Researcher: The target is the saccharopine dehydrogenase NADP-binding domain-containing protein from Vagococcus fluvialis.

Target sequence: MKNKLLIIGGHGAVGSIILKDLIRKGIPESKIVIAGRNKEKMAAFIKKEKLAIDYLTLDIHQPVDKEVLKDIRMILMCIDQVGTEFVSELINLKIDYVDIYS

Starting nanobody, numbered sequentially: QVQLVETGGGLVQAGGSLRLSCAASGNTDDIVLLGWFRQAPGKQRELVAAITFLGSKFYADSVKGRFTISRDNTKGSVYLQMNSLKPEDTAVYYCAAVTLEGGDLFDAYWGRGTQVTVSS

Folding the sequences together gives this model.
């Protein structure tokens, strides 16, 4: 079931603030996933913040693996995606996309 | 379901100011994130500013120090104060909301947009 929000860069400066504000608003942690290239940094962030969220190792400069995104309803992009094919690949997966990075 | 309507666009000389408003209606309690985006001819839509339910604000680098996002805490409506406008700010400006409907489904809603034109 596609019902989760994926925050790409959710452990970074912008993404972490959005993530924590959503949790404080009462969004269930089970509905939020973060993604990035460095699994150790994401795992450390989750532990430090005492969160019960999942993370995905994902490089937006690589082709999108549909299976990795199977439960994702919407993506908040909090890292630079300029010069990638990432957004055009999402159109084919019918995932809603909102880009917060400038 | 949320409906968003932008107002306040128009023609202004470089250096001028405009204030955009976004009226939200429907299930506005479902809104978790609000933002302003813009799209110039031949370009992709880009973030201008966003604000969370708790008031955390984010800005594109190109507008920092010139634009201010704010919202009505009770209605989920959002505003964009645009100062020191440049011809490069010429675009259609869209209000957008991310919602979590019924605590279950994330969705995004977009207004129809309001034109901002900055003449040199």

Modeller: All structures and binding outcomes here are computed predictions, and none has been measured.

Researcher: In the first round, does changing the binder's CDR3 Gly103 to Ser make it bind more tightly?

Modeller: No, predicted binding is weaker. Glycine only grazes the target's Lys31. Serine rests on the target's Pro28, while the binder's Asp104 loses its backbone hydrogen bond to Lys31. The loop may shift, though the cause is uncertain.

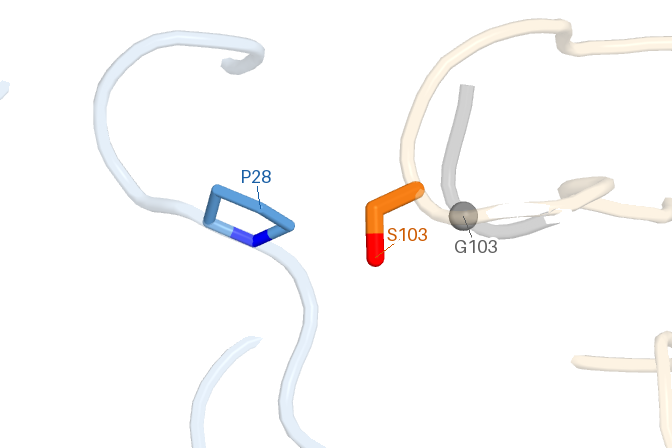
Gly103 to Ser beside the target's Pro28, with the old side chain gray, the new one orange and target residues blue. These views use one predicted model apiece and draw its polar contacts as dashes; the text counts only contacts that most of the models share.

Researcher: How is binding affected by Thr52 to Tyr, in CDR2?

Modeller: Very negatively, in the prediction. Threonine sits against the target's Asp21 and hydrogen-bonds to it. The tyrosine variant cannot be placed reliably, perhaps because the ring is too bulky here.

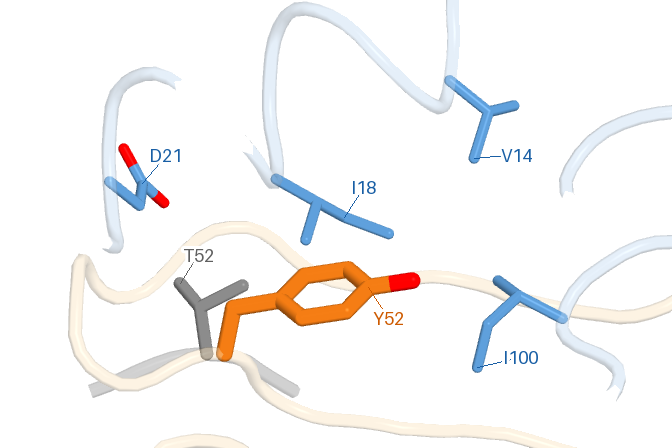
Thr52 to Tyr, overlaid on the parent's pose, with the target's Val14, Ile18, Asp21 and Ile100.

Researcher: Do Gly103 to Glu and Asp107 to Glu, both in CDR3, tighten or loosen the complex?

Modeller: Neither; modelled binding is about the same. Glu103, like glycine, only brushes the target's Lys31. Glu107 keeps both the salt bridge to the target's Arg73 and the like charge near its Asp96. The binder's Asp104 again loses its backbone bond to Lys31, so that loss is not always costly.

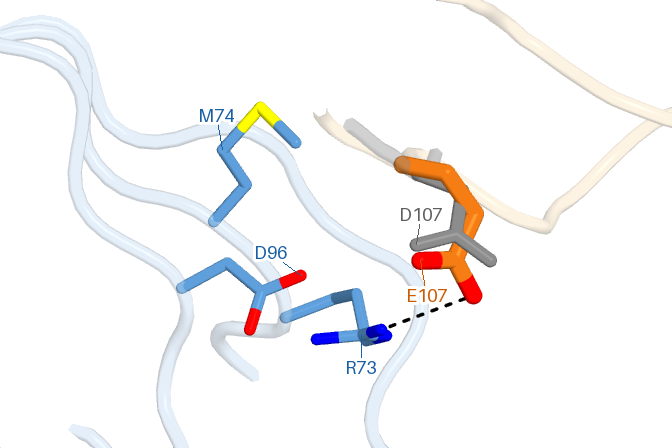
Asp107 to Glu with the target's Arg73, Met74 and Asp96.

Researcher: Is binding impaired by the binder's Val98 to Ile, in CDR3?

Modeller: Not at all; it is predicted to be enhanced. Valine contacts the target's Met74, while isoleucine also reaches the target's Leu76 and Val98. The extra carbon probably fills out this hydrophobic patch on the strands. This becomes the parent.

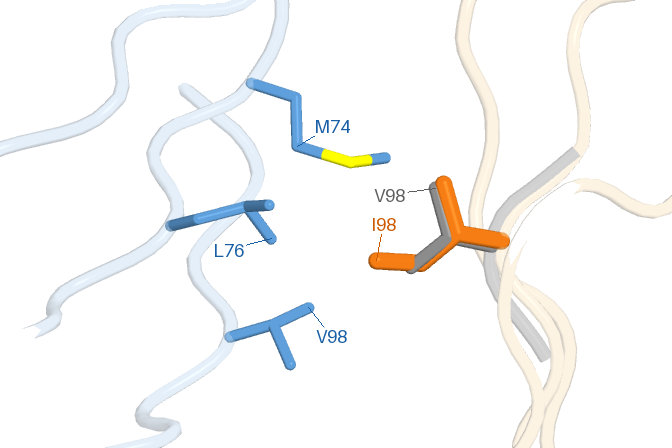
The binder's Val98 to Ile with the target's Met74, Leu76 and Val98.

Researcher: With Asp104 to Thr and Phe106 to His in CDR3, does it bind more tightly than that parent?

Modeller: No, predicted binding is far weaker, with no dependable pose. In the parent, Asp104 forms a salt bridge and a backbone hydrogen bond with the target's Lys31. Phe106 nestles among the target's Lys4, Leu5, Ile27, Lys31 and Met74. A smaller, polar ring may suit that pocket poorly, but this round cannot separate the substitutions.

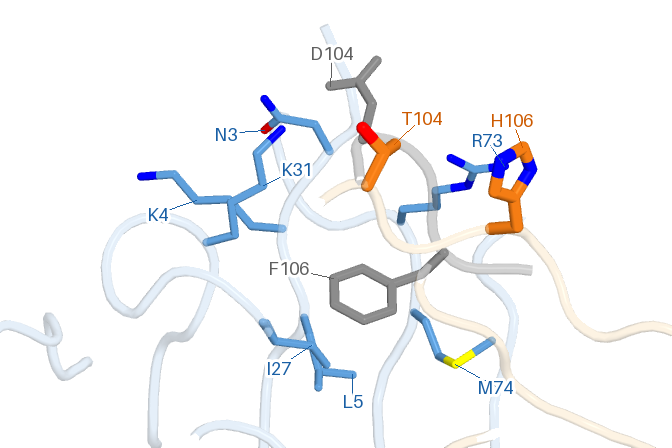
Phe106 to His and Asp104 to Thr with the target's Lys4, Leu5, Ile27, Lys31 and Met74.

Researcher: What do Thr52 to Leu and Ser56 to Asn in CDR2 do to binding?

Modeller: Very little, by the prediction. Both original residues hydrogen-bond to the target's Asp21. Leu52 instead lies against the target's Ile17, Ile18 and Asp21, and Asn56 against Ile17. The backbone of binder residues 53 and 54 now bonds to Asp21, which may compensate. The parent stays.

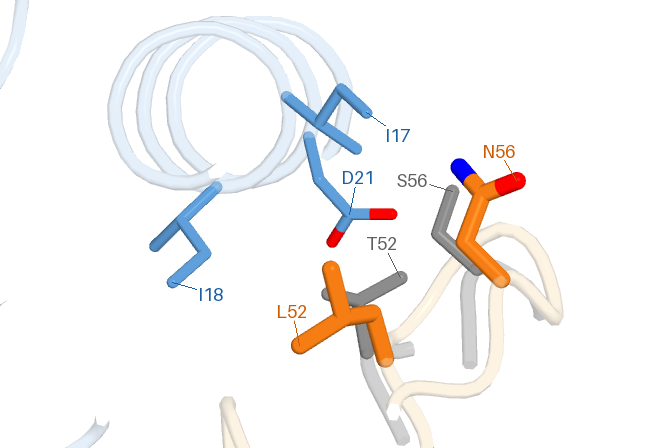
Thr52 to Leu and Ser56 to Asn with the target's Ile17, Ile18 and Asp21.

Researcher: Does Phe106 to Met alone tighten or loosen the modelled complex?

Modeller: It loosens it greatly. Methionine keeps the target's Lys4, Leu5 and Ile27, and the backbone bond to Arg73, but no longer packs against Lys31 or Met74. The binder's Leu105 also leaves Arg73, and new contacts elsewhere do not make up the difference. The pocket seems to need a broad hydrophobic ring.

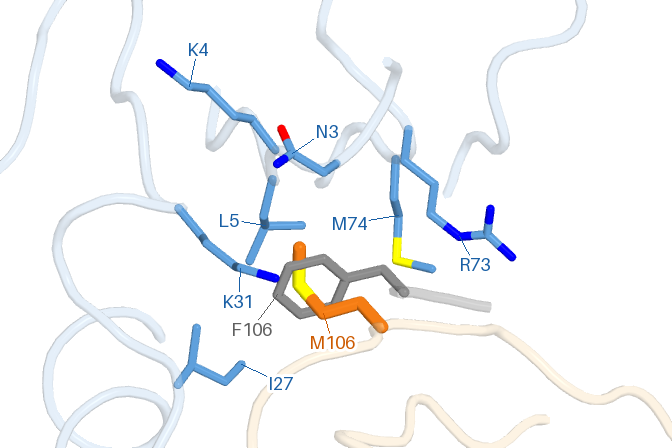
Phe106 to Met with the target's Lys4, Leu5, Ile27, Lys31, Arg73 and Met74.

Researcher: Is binding impaired by Phe53 to Tyr in CDR2 with Phe106 to Trp?

Modeller: No, it is predicted to improve. Tyr53 leans on the target's Lys25 as phenylalanine does. Trp106 retains the pocket contacts and adds a hydrogen bond to the backbone of the target's Lys31, which its ring NH can donate. That is a plausible explanation, though neither substitution is isolated. Both carry forward.

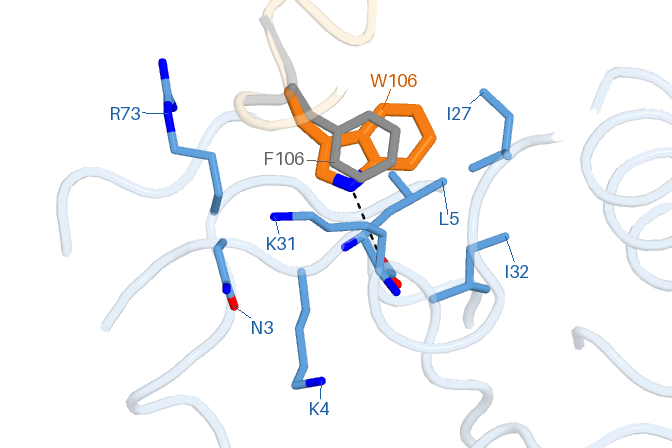
Phe106 to Trp with the target's Lys4, Leu5, Ile27, Lys31 and Arg73.

Researcher: Do Thr52 to Asn and Gly103 to Asn give a tighter binder?

Modeller: No, predicted binding is much weaker, and the pose is uncertain. Thr52 both packs and bonds at the target's Asp21, whereas Gly103 hardly meets the target. Asparagine may lack the nonpolar surface that threonine and leucine offer at 52, but either substitution could be responsible.

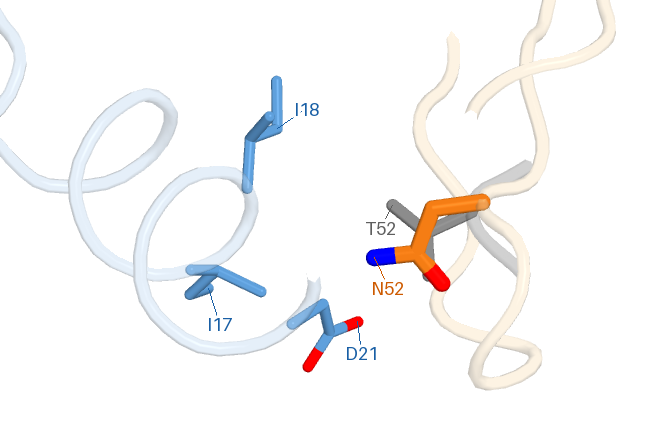
Thr52 to Asn, overlaid on the parent's pose, with the target's Ile17, Ile18 and Asp21.

Researcher: How is binding affected by Tyr53 to Gln and Ser56 to Thr?

Modeller: The predicted effect is strongly negative. Gln53 still touches the target's Lys25 and Thr56 still bonds to its Asp21, although the binder's Val32 loses contact with Lys25. A ring may support the lysine better, but the contacts do not explain so large a drop.

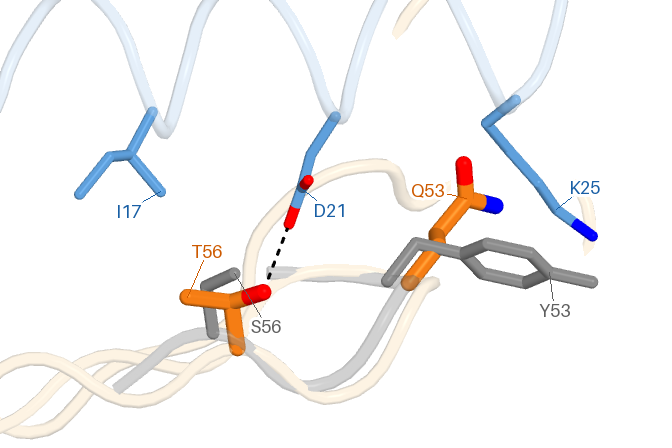
Ser56 to Thr and Tyr53 to Gln with the target's Ile17, Asp21 and Lys25.

Researcher: Does Asp29 to Glu in CDR1, with Gly103 to Ser, tighten or loosen the complex?

Modeller: Neither, in the model. Asp29 skims the target's Lys25, and Glu29 makes no lasting contact. Ser103 again rests on the target's Pro28, this time without Asp104 losing its bond. The earlier penalty for serine apparently depends on context. The parent stays.

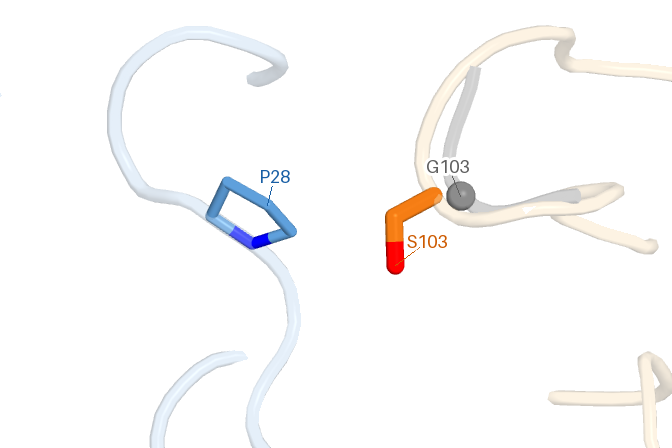
Gly103 to Ser with the target's Pro28.

Researcher: Is binding impaired by Leu54 to Ile in CDR2 and Leu100 to Met in CDR3?

Modeller: No, predicted binding is preserved. Ile54 covers the target's Asp21 and Arg24, as leucine does. Met100 keeps the target's Ile27 and adds Lys31, while the binder's Trp106 gains the target's Leu22. These extra contacts bring no clear benefit, so neither substitution is kept.

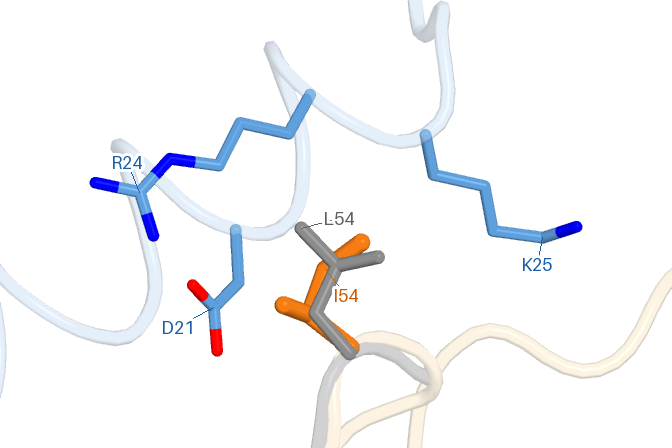
Leu54 to Ile with the target's Asp21, Arg24 and Lys25.

Researcher: Does Asp104 to Gly bind more tightly than the parent?

Modeller: No, predicted binding is essentially unchanged. The salt bridge to the target's Lys31 goes, as does the binder's Leu105 contact with Arg73, but the backbone hydrogen bond survives. The salt bridge seems dispensable, which points toward His106 as the trouble in the earlier pair.

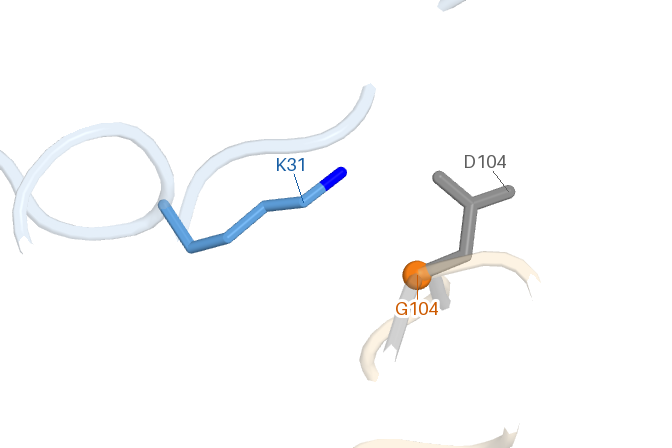
Asp104 to Gly with the target's Lys31.

Researcher: How does binding respond to Ile98 to Phe with Trp106 to Phe?

Modeller: Very badly, in the prediction, with no trustworthy pose. The parent's Ile98 fits against the target's Met74 and Val98, and Trp106 bonds to the backbone of its Lys31. Phenylalanine cannot make that side-chain bond, but earlier parents hold their pose with Phe106, so crowding by Phe98 is the likelier cause.

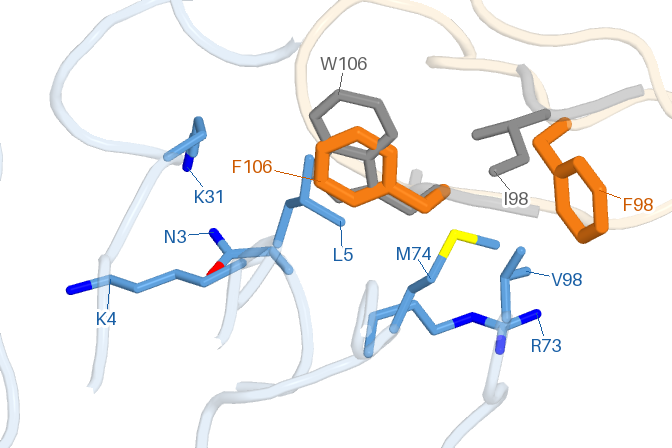
The binder's Trp106 to Phe and Ile98 to Phe with the target's Lys4, Leu5, Lys31, Met74 and Val98.

Researcher: Do Leu54 to Tyr and, in CDR3, Ala108 to Leu tighten or loosen the modelled complex?

Modeller: They tighten it. Tyr54 keeps the target's Asp21 and Arg24, extends to Lys25 and gains a backbone bond to Asp21. Leu108 packs against the target's Asp96 and Val98, which alanine scarcely reaches. The binder's Asp29 gains a backbone bond to Lys25, and its Asp107 no longer sits close to Asp96, though Ser56 loses its bond to Asp21. Fuller packing and less repulsion may both help, and the pair enters the parent with the credit undivided.

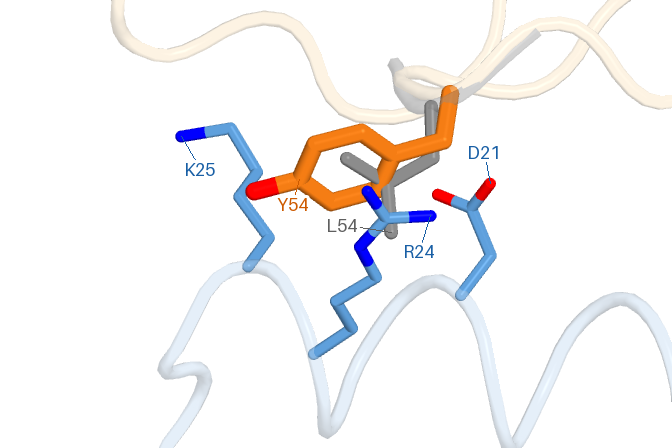
Leu54 to Tyr with the target's Asp21, Arg24 and Lys25.

Researcher: Is binding impaired by Asp29 to Glu alone?

Modeller: No, it is expected to hold about level. Both residues bond to the target's Lys25 through the backbone, so side-chain length probably matters little. Asp29 stays.

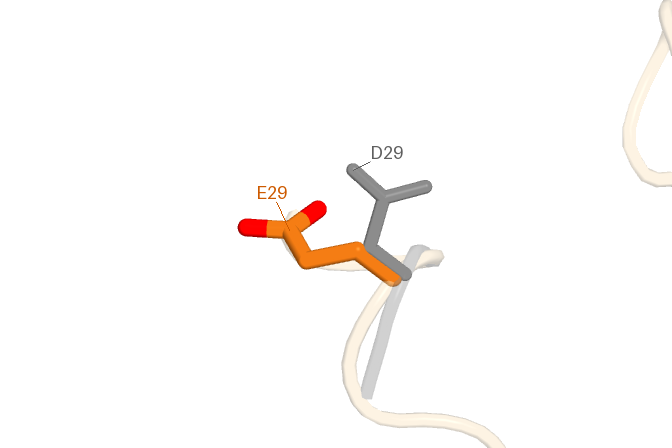
Asp29 to Glu, with no target residue near enough to draw.

Researcher: Do Asp29 to Ser and Tyr54 to Arg make it bind more tightly?

Modeller: No, predicted binding is weaker. Ser29 loses the backbone bond to the target's Lys25. Arg54 forms a salt bridge with the target's Asp21, but gives up Lys25 and brings positive charge near its Arg24. Binder residues 53 and 54 also lose their backbone bonds to Asp21. These costs may outweigh the bridge, though neither substitution can be singled out.

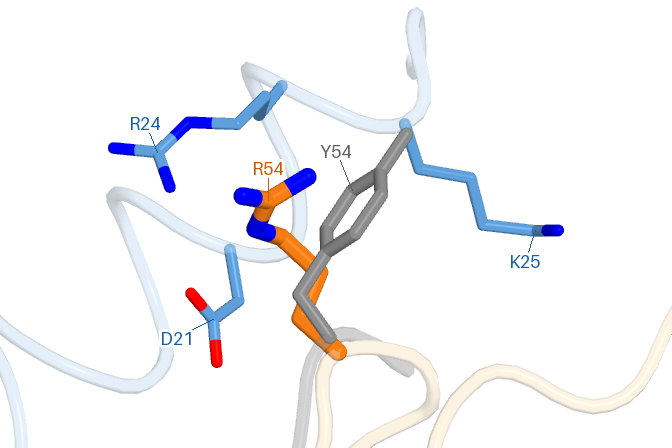
Tyr54 to Arg with the target's Asp21, Arg24 and Lys25.

Researcher: Which design is best overall?

Modeller: The one carrying Phe53 to Tyr, Leu54 to Tyr, Val98 to Ile, Phe106 to Trp and Ala108 to Leu. It is predicted to bind far better than the start, with a confidently modelled interface.

Its sequence: QVQLVETGGGLVQAGGSLRLSCAASGNTDDIVLLGWFRQAPGKQRELVAAITYYGSKFYADSVKGRFTISRDNTKGSVYLQMNSLKPEDTAVYYCAAITLEGGDLWDLYWGRGTQVTVSS

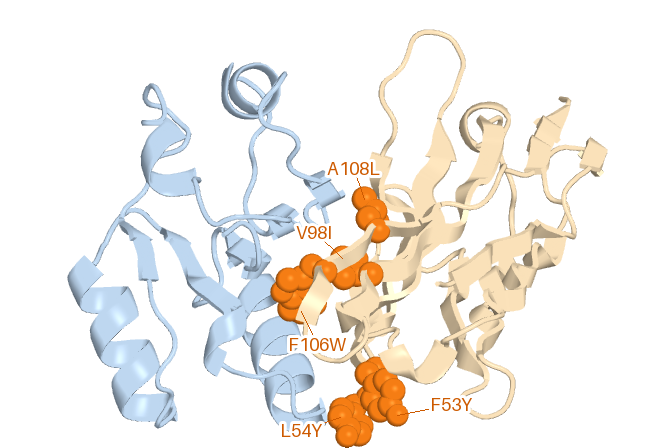
The whole final complex, with the target pale blue, the binder pale orange and the side chains that differ from the start as orange spheres.

Researcher: What does this target want from a binder?

Modeller: In CDR3, the predictions favor a large aromatic at 106, with tryptophan filling the pocket lined by the target's Leu5, Ile27, Lys31 and Met74. They favor isoleucine at 98, with leucine at 108 in the best design, over the target's Met74, Asp96 and Val98. An acid at 107 pairs with the target's Arg73.

In CDR2, they favor a modest side chain with some nonpolar surface at 52, and rings at 53 and 54 along the target helix bearing Asp21, Arg24 and Lys25. Hydrogen bonds to Asp21 persist, from side chain or backbone. The binder's Val32 and Phe58 supply further hydrophobic contact, though neither is varied.

The predictions argue against methionine at 106 and tyrosine at 52. With less certainty, since each comes in a pair, they also disfavor His106, Phe98, Asn52, Gln53 and Arg54. Added salt bridges alone seem a poorer prospect than well-fitted packing.